Researcher: The target is the HNS binding protein from Autographiviridae: MNDLIKVCTAIHQDPKAFQSDYARKHAYHIAEAASRGLITCITMGLNRGKWFVTQAGLELVKTQQQ

The starting antibody Fv, numbered sequentially along each chain, is: VH: DVHLQESGPGLVKPSQSLSLTCYVTGYSITSGHAWTWIRQFPGNKLEWMGYISDDGDTYYNPSLKNRISITRDTSKNQFFLKLNSVTAEDTASYYCAAILYKGGNYLVYWGQGTTLTVSS VL: QIVLTQSPAIMSASPGEKVTLTCSASSTIYLNYLYWYQQKPGSSPKLWIYSTSNLASGVPARFSGSGSGTSYSLTISSLEAEDGASYFCHQLQSDHQTFGGGTKLEIK

Structure prediction before any mutation:
């Protein structure tokens, strides 16, 4: 849970490309976050090619910042 | 603190290519999201031309895709516009812009613009 | 492509008046990818409002942005003489970014 929150927070602050050092280093938690619906790779426009948090992921990030 | 400055020839003859440079300071072009060219025609209409991403991928306005090329030199922190086969309809002010993701939002930073006239 | 329509093209108002500028989109804009720029003659556009409702740095509190779906607005609660400018909306959601045609706000 804490590692999922850290990954979601990092992605929210700076969306990570699929082919990035961050994505390779954190592959396990990215896979889990995506499987839980906290981040998505279904993106368009400027968001294309990068992980972005979903609304659910954003809610998780916000609960830790409060 | 990202700063953008356009540079180009000011005047280009019809059928030639226009070439513009955007000089970027205060931010790396390999770290932002989109390094963009926008132009403004006489009469103030704005047109998004395209961008080169931080990964080097390019995305172009479909109306320009057969004439436009956006490239970069990461060692100089510069990106470039080339527009081929220009006509008088390409006369405009040309802006480079940075689209950066900060704090959950995209922010847009504009250069000062440079006027380019296509005339014989 | 998403067409952004700003009407009217020219608007006049006096200092102290409430002014609302509109931007209509031909299809839904998701995730608040609707932006506003202020441009004065001889200058580049300046980011004024981002993500529908957030004021850019240095923008006076009399400005606000709102909207959703296909309908968006920039509002000036009490017009100041310095607010005379052209205002453009911009969507950056789609692969083909587009701008509205602008509204020129003239101060009487």
């Amino acid at each position: 849970m804490n590692d999922l929150i850290k990954v979601c927070t990092a992605i929210h602050q700076d969306p990570k490309a699929f082919q990035s050092d961050y994505a390779r280093k954190h592959a396990y938690h990215i896979a889990e976050a995506a499987s839980r619906g906290l981040i998505t790779c279904i993106t368009m426009g400027l968001n294309r090619g990068k992980w972005f948090v979903t609304q659910a992921g954003l809610e998780l990030v916000k609960t830790q910042q409060q | 603190d990202v700063h953008l400055q356009e540079s180009g020839p000011g005047l280009v003859k019809p059928s030639q290519s226009l070439s513009l440079t955007c000089y970027v300071t205060g931010y790396s072009i390999t770290s932002g999201h989109a390094w963009t060219w926008i132009r403004q025609f006489p009469g103030n209409k704005l047109e998004w031309m395209g961008y080169i991403s931080d990964d080097g991928d390019t995305y172009y306005n479909p109306s320009l895709k057969n004439r436009i090329s956006i490239t970069r030199d990461t060692s100089k922190n510069q990106f470039f516009l080339k527009l081929n086969s220009v006509t008088a309809e390409d006369t405009a002010s040309y802006y480079c812009a940075a689209i950066l993701y900060k704090g959950g939002n995209y922010l847009v930073y504009w250069g000062q613009g440079t006027t380019l006239t296509v005339s014989s | 492509q998403i067409v952004l329509t700003q009407s009217p093209a020219i608007m006049s108002a006096s200092p102290g008046e409430k002014v609302t500028l509109t931007c209509s989109a031909s299809s839904t804009i998701y995730l608040n990818y609707l932006y506003w720029y202020q441009q004065k003659p001889g200058s580049s556009p300046k980011l004024w409002i981002y993500s529908t409702s957030n004021l850019a740095s240095g923008v006076p509190a009399r400005f606000s942005g709102s909207g959703s779906g296909t309908s968006y607005s920039l509002t000036i609660s009490s017009l100041e003489a310095e607010d005379g400018a052209s205002y453009f909306c911009h969507q950056l959601q789609s692969d083909h970014q587009t701008f509205g045609g602008g509204t020129k706000l003239e101060i009487k």

Modeller: All structures and effects on binding here come from computational prediction, not from laboratory measurement.

Researcher: The first candidate is HC Y106W + LC Q93R. HC Y106 rests on target L46, hydrogen-bonding to its backbone and to N47, while LC Q93 only grazes target M44 and G45.

Modeller: The pair is predicted to be strongly deleterious. No reliable binding pose emerges. Tryptophan is bulkier and lacks tyrosine's hydroxyl, and arginine adds charge, so either could be responsible.

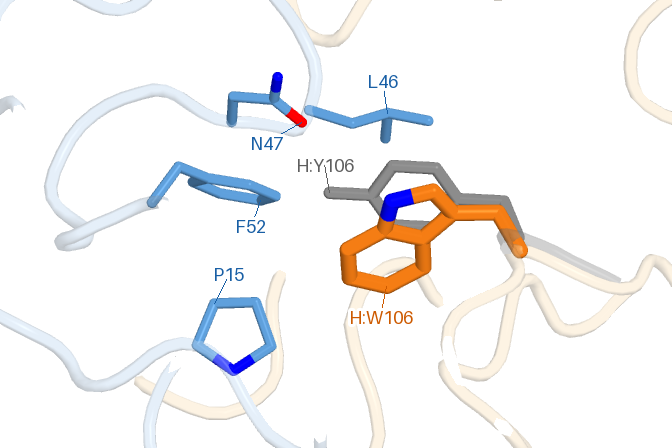
HC Y106W, overlaid on the starting pose, near target L46, N47 and F52, with old side chains gray, new ones orange and target residues blue. Here and below, any dashes link polar atoms that lie close in one sampled model; the text follows the consensus of the predictions, so the two can differ.

Researcher: What about HC Y101S? That CDR-H3 tyrosine lies against target P15 and F52.

Modeller: It is predicted to be highly deleterious, leaving no trustworthy pose. Serine is probably too small to cover those nonpolar rings.

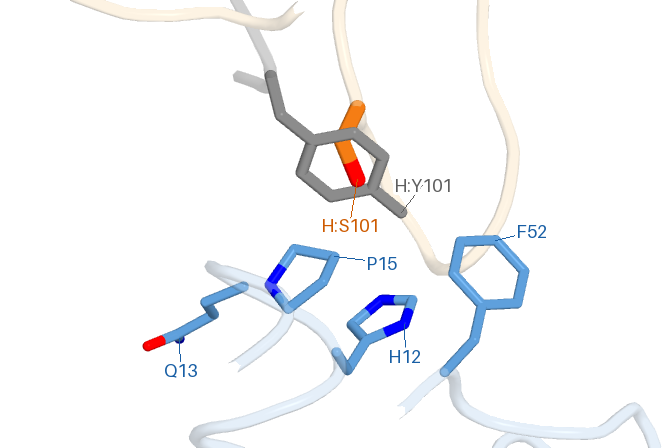
HC Y101S beside target P15 and F52.

Researcher: Next is HC H33G + Y101G. H33, in CDR-H1, touches target K50, and Y101 again meets target P15 and F52.

Modeller: This is predicted to be severely deleterious, and the binder's placement becomes uncertain. Glycines remove both side chains and may loosen the loops. Losing Y101 could be enough, judging by the serine.

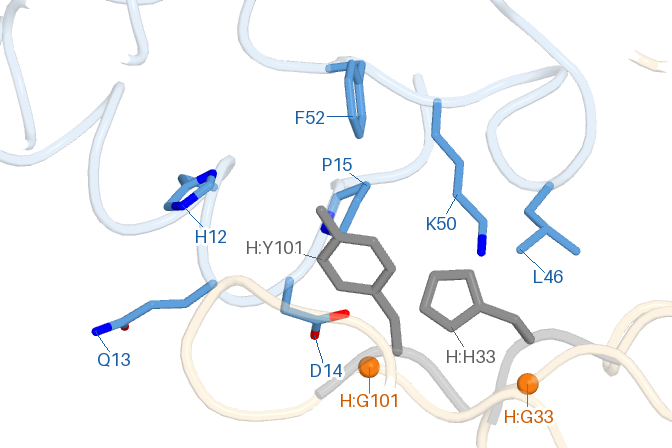
HC H33G + Y101G with target P15, K50 and F52.

Researcher: And HC H33V + Y101R, replacing the same contacts with target K50, P15 and F52?

Modeller: That combination is predicted to be beneficial and becomes the current lead. HC V33 nestles against target L46. HC R101 still covers target P15 and F52 and adds a hydrogen bond to the H12 backbone, though HC Y106 loses its bond to the target L46 backbone. Valine suits a leucine neighbour, and arginine's flat tip can both pack and donate hydrogen bonds, but their contributions can't be separated.

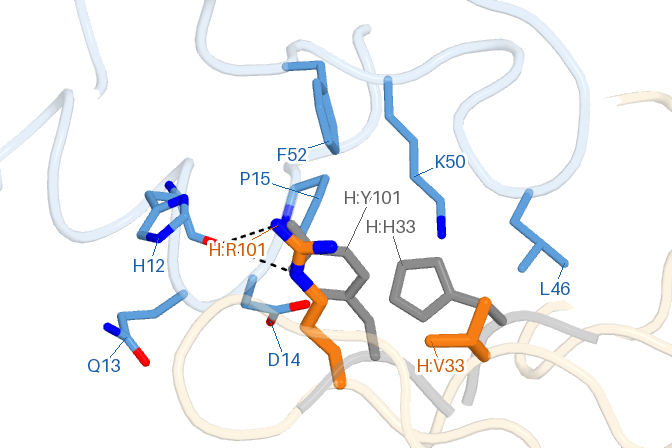
HC H33V + Y101R with target H12, P15, L46 and F52.

Researcher: HC R101K keeps the charge. How does it compare with the arginine, which reaches target H12, P15 and F52?

Modeller: Lysine is predicted to be strongly deleterious. It merely brushes target H12, Q13 and P15, losing the hydrogen bond and the F52 contact. Arginine's broad, planar group apparently supplies something that charge alone cannot.

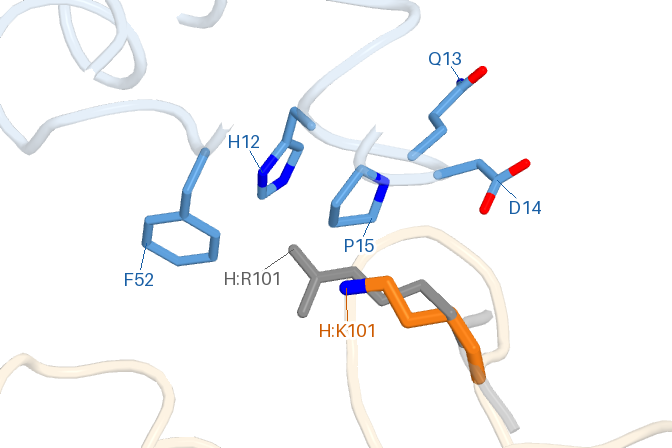
HC R101K near target H12, P15 and F52.

Researcher: In CDR-L3, LC L92 leans on target L46. What does LC L92P do?

Modeller: It is predicted to be highly beneficial and joins the current lead. Proline itself hardly touches target L46. Elsewhere, HC Y106 and LC Y30 gain contact with target F52, and LC Y30 bonds to the target V53 backbone, while LC Y33 gives up its bond to target N47. The effect looks indirect: proline restricts the backbone and may let neighbouring loops settle around F52.

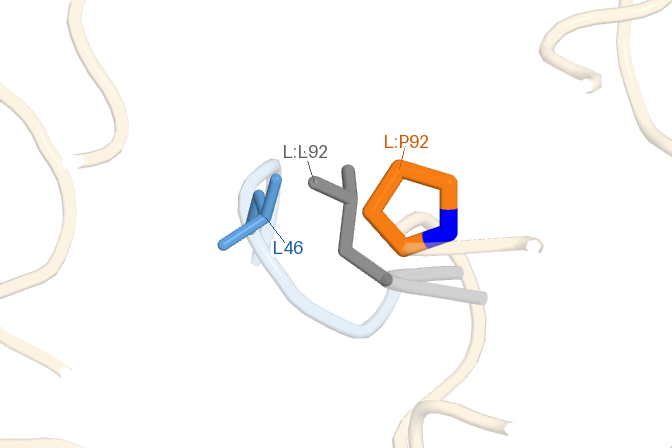
LC L92P next to target L46.

Researcher: Now LC Y30H + Y33H. Both CDR-L1 tyrosines contact target F52, and Y30 also bonds to the target V53 backbone.

Modeller: Together they are predicted to be deleterious. LC H33 stays against target F52, but LC H30 has no lasting contact. That points tentatively to position 30, where histidine may lack the reach.

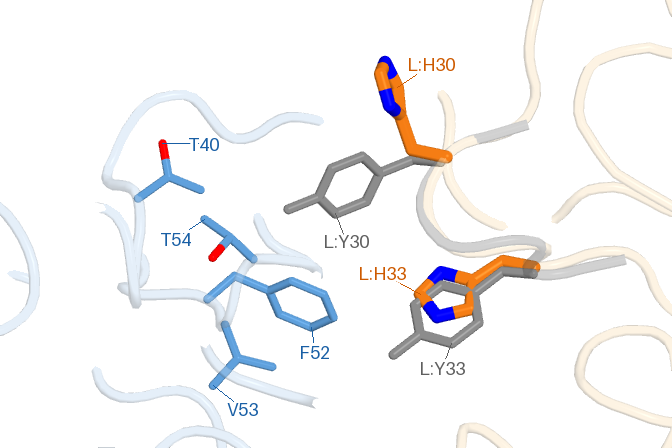
LC Y30H + Y33H with target F52 and V53.

Researcher: Consider HC Y59D + LC Q93G. HC Y59, in CDR-H2, lies along target R48, and LC Q93 now hydrogen-bonds to target N47.

Modeller: The net effect is predicted to be deleterious. HC D59 forms a salt bridge with target R48, but LC G93 loses the N47 bond, and HC Y106 leaves target F52. The new charge pair may not repay those losses.

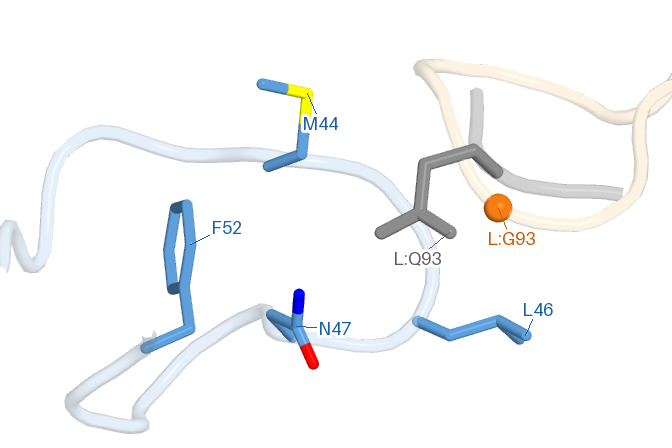
LC Q93G with target M44, L46 and N47.

Researcher: What if HC R101Y restores the tyrosine? The arginine currently bonds to target H12, including its backbone, and covers P15 and F52.

Modeller: The reversal is predicted to be neutral, so the current lead keeps arginine. Tyrosine also bonds to the target H12 backbone and lies against H12, P15 and F52. HC G104 loses its bond to target Q13, while LC Q93 gains bonds to the target M44 and L46 backbone. Position 101 seems to need a long, flat hydrogen-bond donor, charged or not.

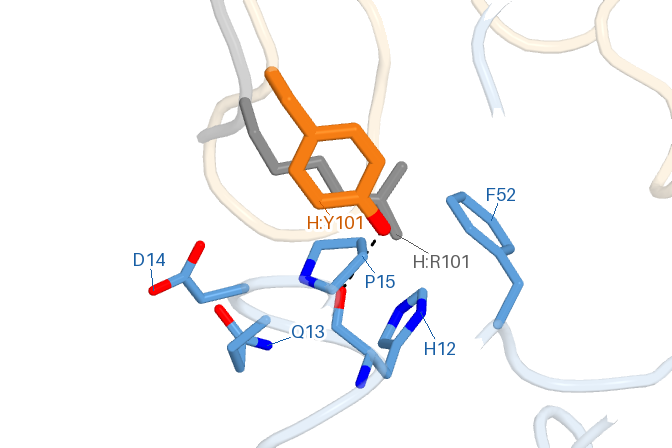
HC R101Y with target H12, P15 and F52.

Researcher: Then there is HC Y59L + LC S94T. HC Y59 flanks target R48, and LC S94 skims target M44 and G45.

Modeller: This candidate is predicted to be neutral and isn't carried forward. HC L59 scarcely reaches target R48, but LC T94 meets target M44, HC Y51 bonds to the target G45 backbone, and LC L31 reaches target L58. Gains and losses may cancel.

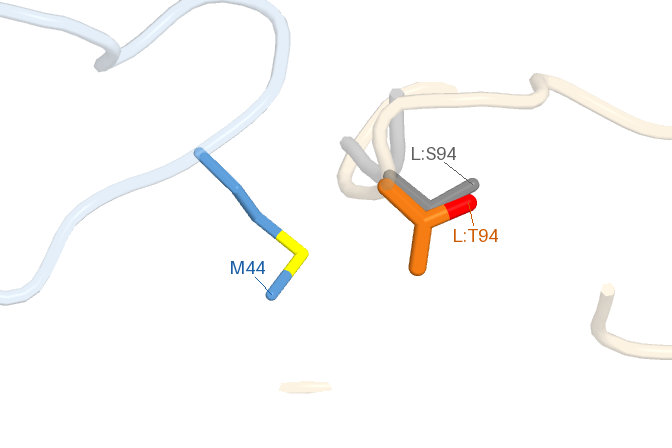
LC S94T beside target M44.

Researcher: How does HC Y106L fare? The tyrosine contacts target L46 and F52 and bonds to N47.

Modeller: Leucine there is predicted to be severely deleterious. It retains only a glancing contact with target L46. HC R101 also loses target F52 and the H12 backbone, and HC G104 loses target Q13. The tyrosine's ring and hydroxyl probably anchor much of CDR-H3.

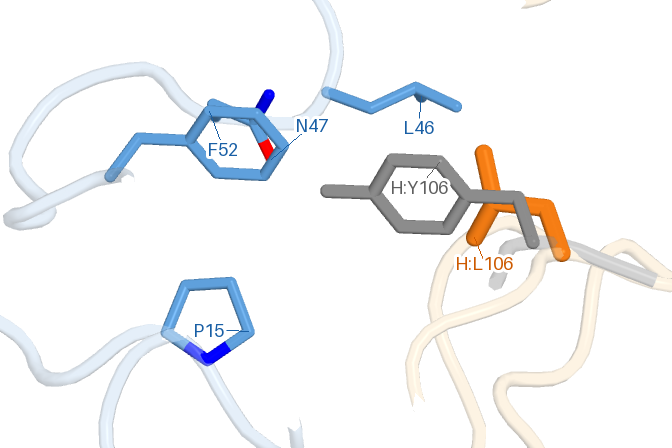
HC Y106L among target L46, N47 and F52.

Researcher: And LC Y30L, replacing the ring that touches target F52 and bonds to the V53 backbone?

Modeller: The substitution is predicted to be deleterious. Like histidine, leucine makes no stable contact, suggesting that this site needs tyrosine's length and hydroxyl more than simple hydrophobicity.

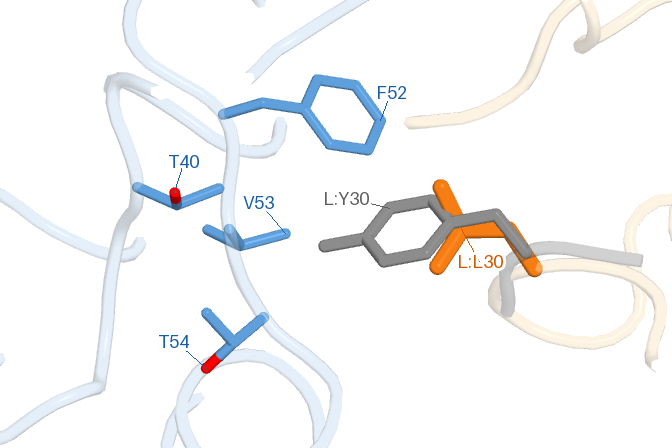
LC Y30L near target F52 and V53.

Researcher: Take HC Y59Q + LC L31T. HC Y59 borders target R48, and LC L31 sits against target F52 and Q55.

Modeller: These are predicted to be deleterious together. LC T31 hydrogen-bonds to target Q55, and LC Y33 regains target N47, but HC Q59 nearly loses target R48. Target F52 parts from LC position 31, HC R101 and HC Y106. New polar contacts seem a poor trade for covering F52, though neither substitution is isolated.

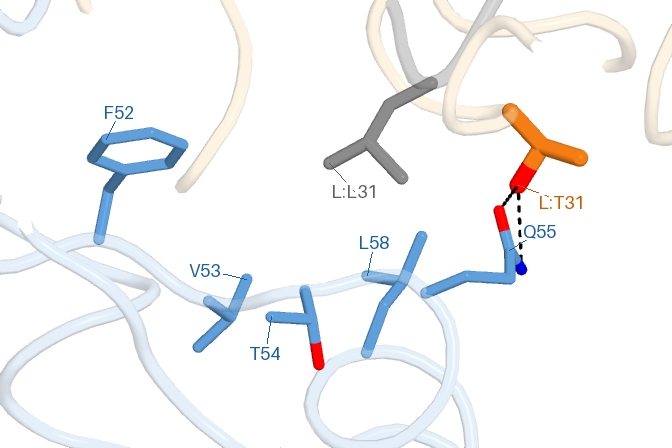
LC L31T with target F52 and Q55.

Researcher: What about HC G104S + LC L31F? The glycine's backbone bonds to target Q13, and the leucine touches target F52 and Q55.

Modeller: The result is predicted to be strongly deleterious. HC S104 bonds to the target H12 backbone and touches F52, while LC F31 meets target T40 and F52. HC R101 loses target P15, F52 and the H12 backbone, ending up near the like-charged target K50. Either larger side chain might be displacing it.

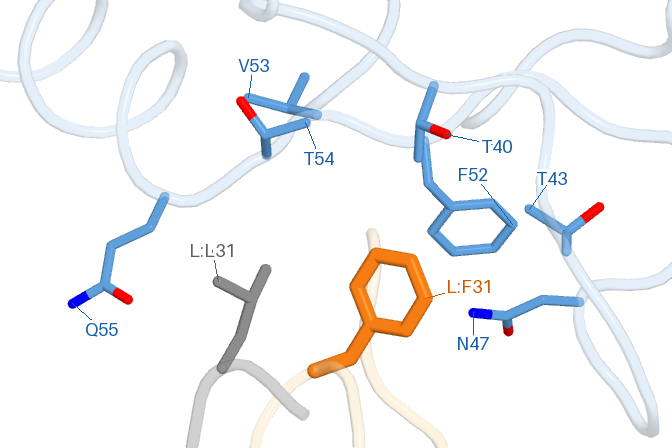
LC L31F with target T40, F52 and Q55.

Researcher: LC L31A shortens that same leucine beside target F52 and Q55. What happens?

Modeller: Alanine is predicted to be deleterious. It holds no persistent contact with the target, so leucine's nonpolar reach likely matters.

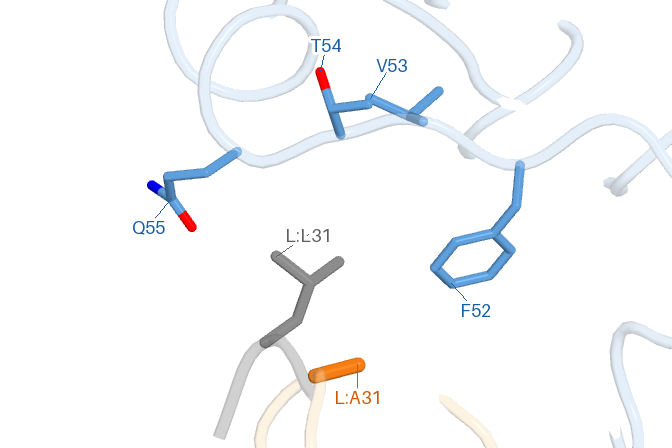
LC L31A near target F52 and Q55.

Researcher: And HC R101L + LC Q93L? HC R101 engages target H12, P15 and F52, and LC Q93 bonds to target N47.

Modeller: This pairing is predicted to be highly deleterious. HC L101 touches only target D14 and P15, LC L93 rests on target L46, and HC G104 loses target Q13. Leucine side chains cannot hydrogen-bond, which plausibly hurts at either site.

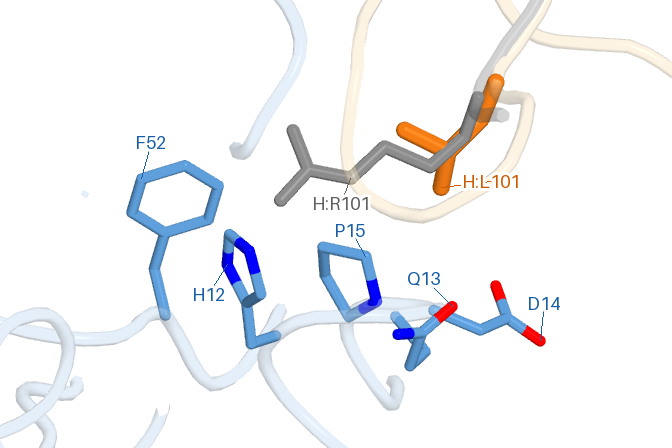
HC R101L with target H12, D14, P15 and F52.

Researcher: Which design is best overall?

Modeller: The one carrying HC H33V + Y101R and LC L92P. It has a confidently modelled interface and is predicted to bind far better than the start: VH: DVHLQESGPGLVKPSQSLSLTCYVTGYSITSGVAWTWIRQFPGNKLEWMGYISDDGDTYYNPSLKNRISITRDTSKNQFFLKLNSVTAEDTASYYCAAILRKGGNYLVYWGQGTTLTVSS VL: QIVLTQSPAIMSASPGEKVTLTCSASSTIYLNYLYWYQQKPGSSPKLWIYSTSNLASGVPARFSGSGSGTSYSLTISSLEAEDGASYFCHQPQSDHQTFGGGTKLEIK

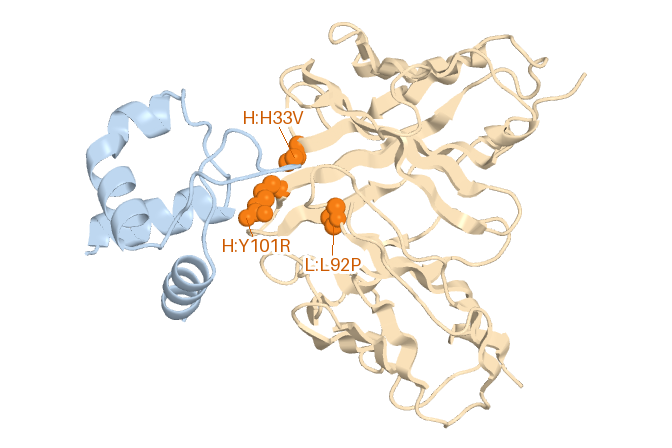
The final complex, with the target pale blue, the binder pale orange and side chains that differ from the start as orange spheres.

Researcher: So what does this target want from a binder?

Modeller: The predictions favor enclosing two hydrophobic target residues, F52 and L46, with hydrogen bonds around them. F52 is covered by HC R101 and Y106 and LC Y30, L31 and Y33. L46 is covered by HC V33, Y51, I99 and Y106.

HC 101 prefers arginine or tyrosine, flat groups that span target P15 and F52 and bond to H12. Tyrosine is favored at HC 106 and LC 30, bonding to target N47 and the V53 backbone respectively. LC 31 suits leucine, and LC 92 suits proline, probably for loop shape.

On weaker evidence, keep HC G104 facing target Q13 and LC Q93 facing target N47. LC D95 pairs with target R48 but is never varied, and HC 59 and LC 94 tolerate at least one joint change.

The predictions disfavor lysine or small residues at HC 101, leucine in place of the hydrogen-bonding tyrosines, and new polar contacts that come at the cost of uncovering target F52.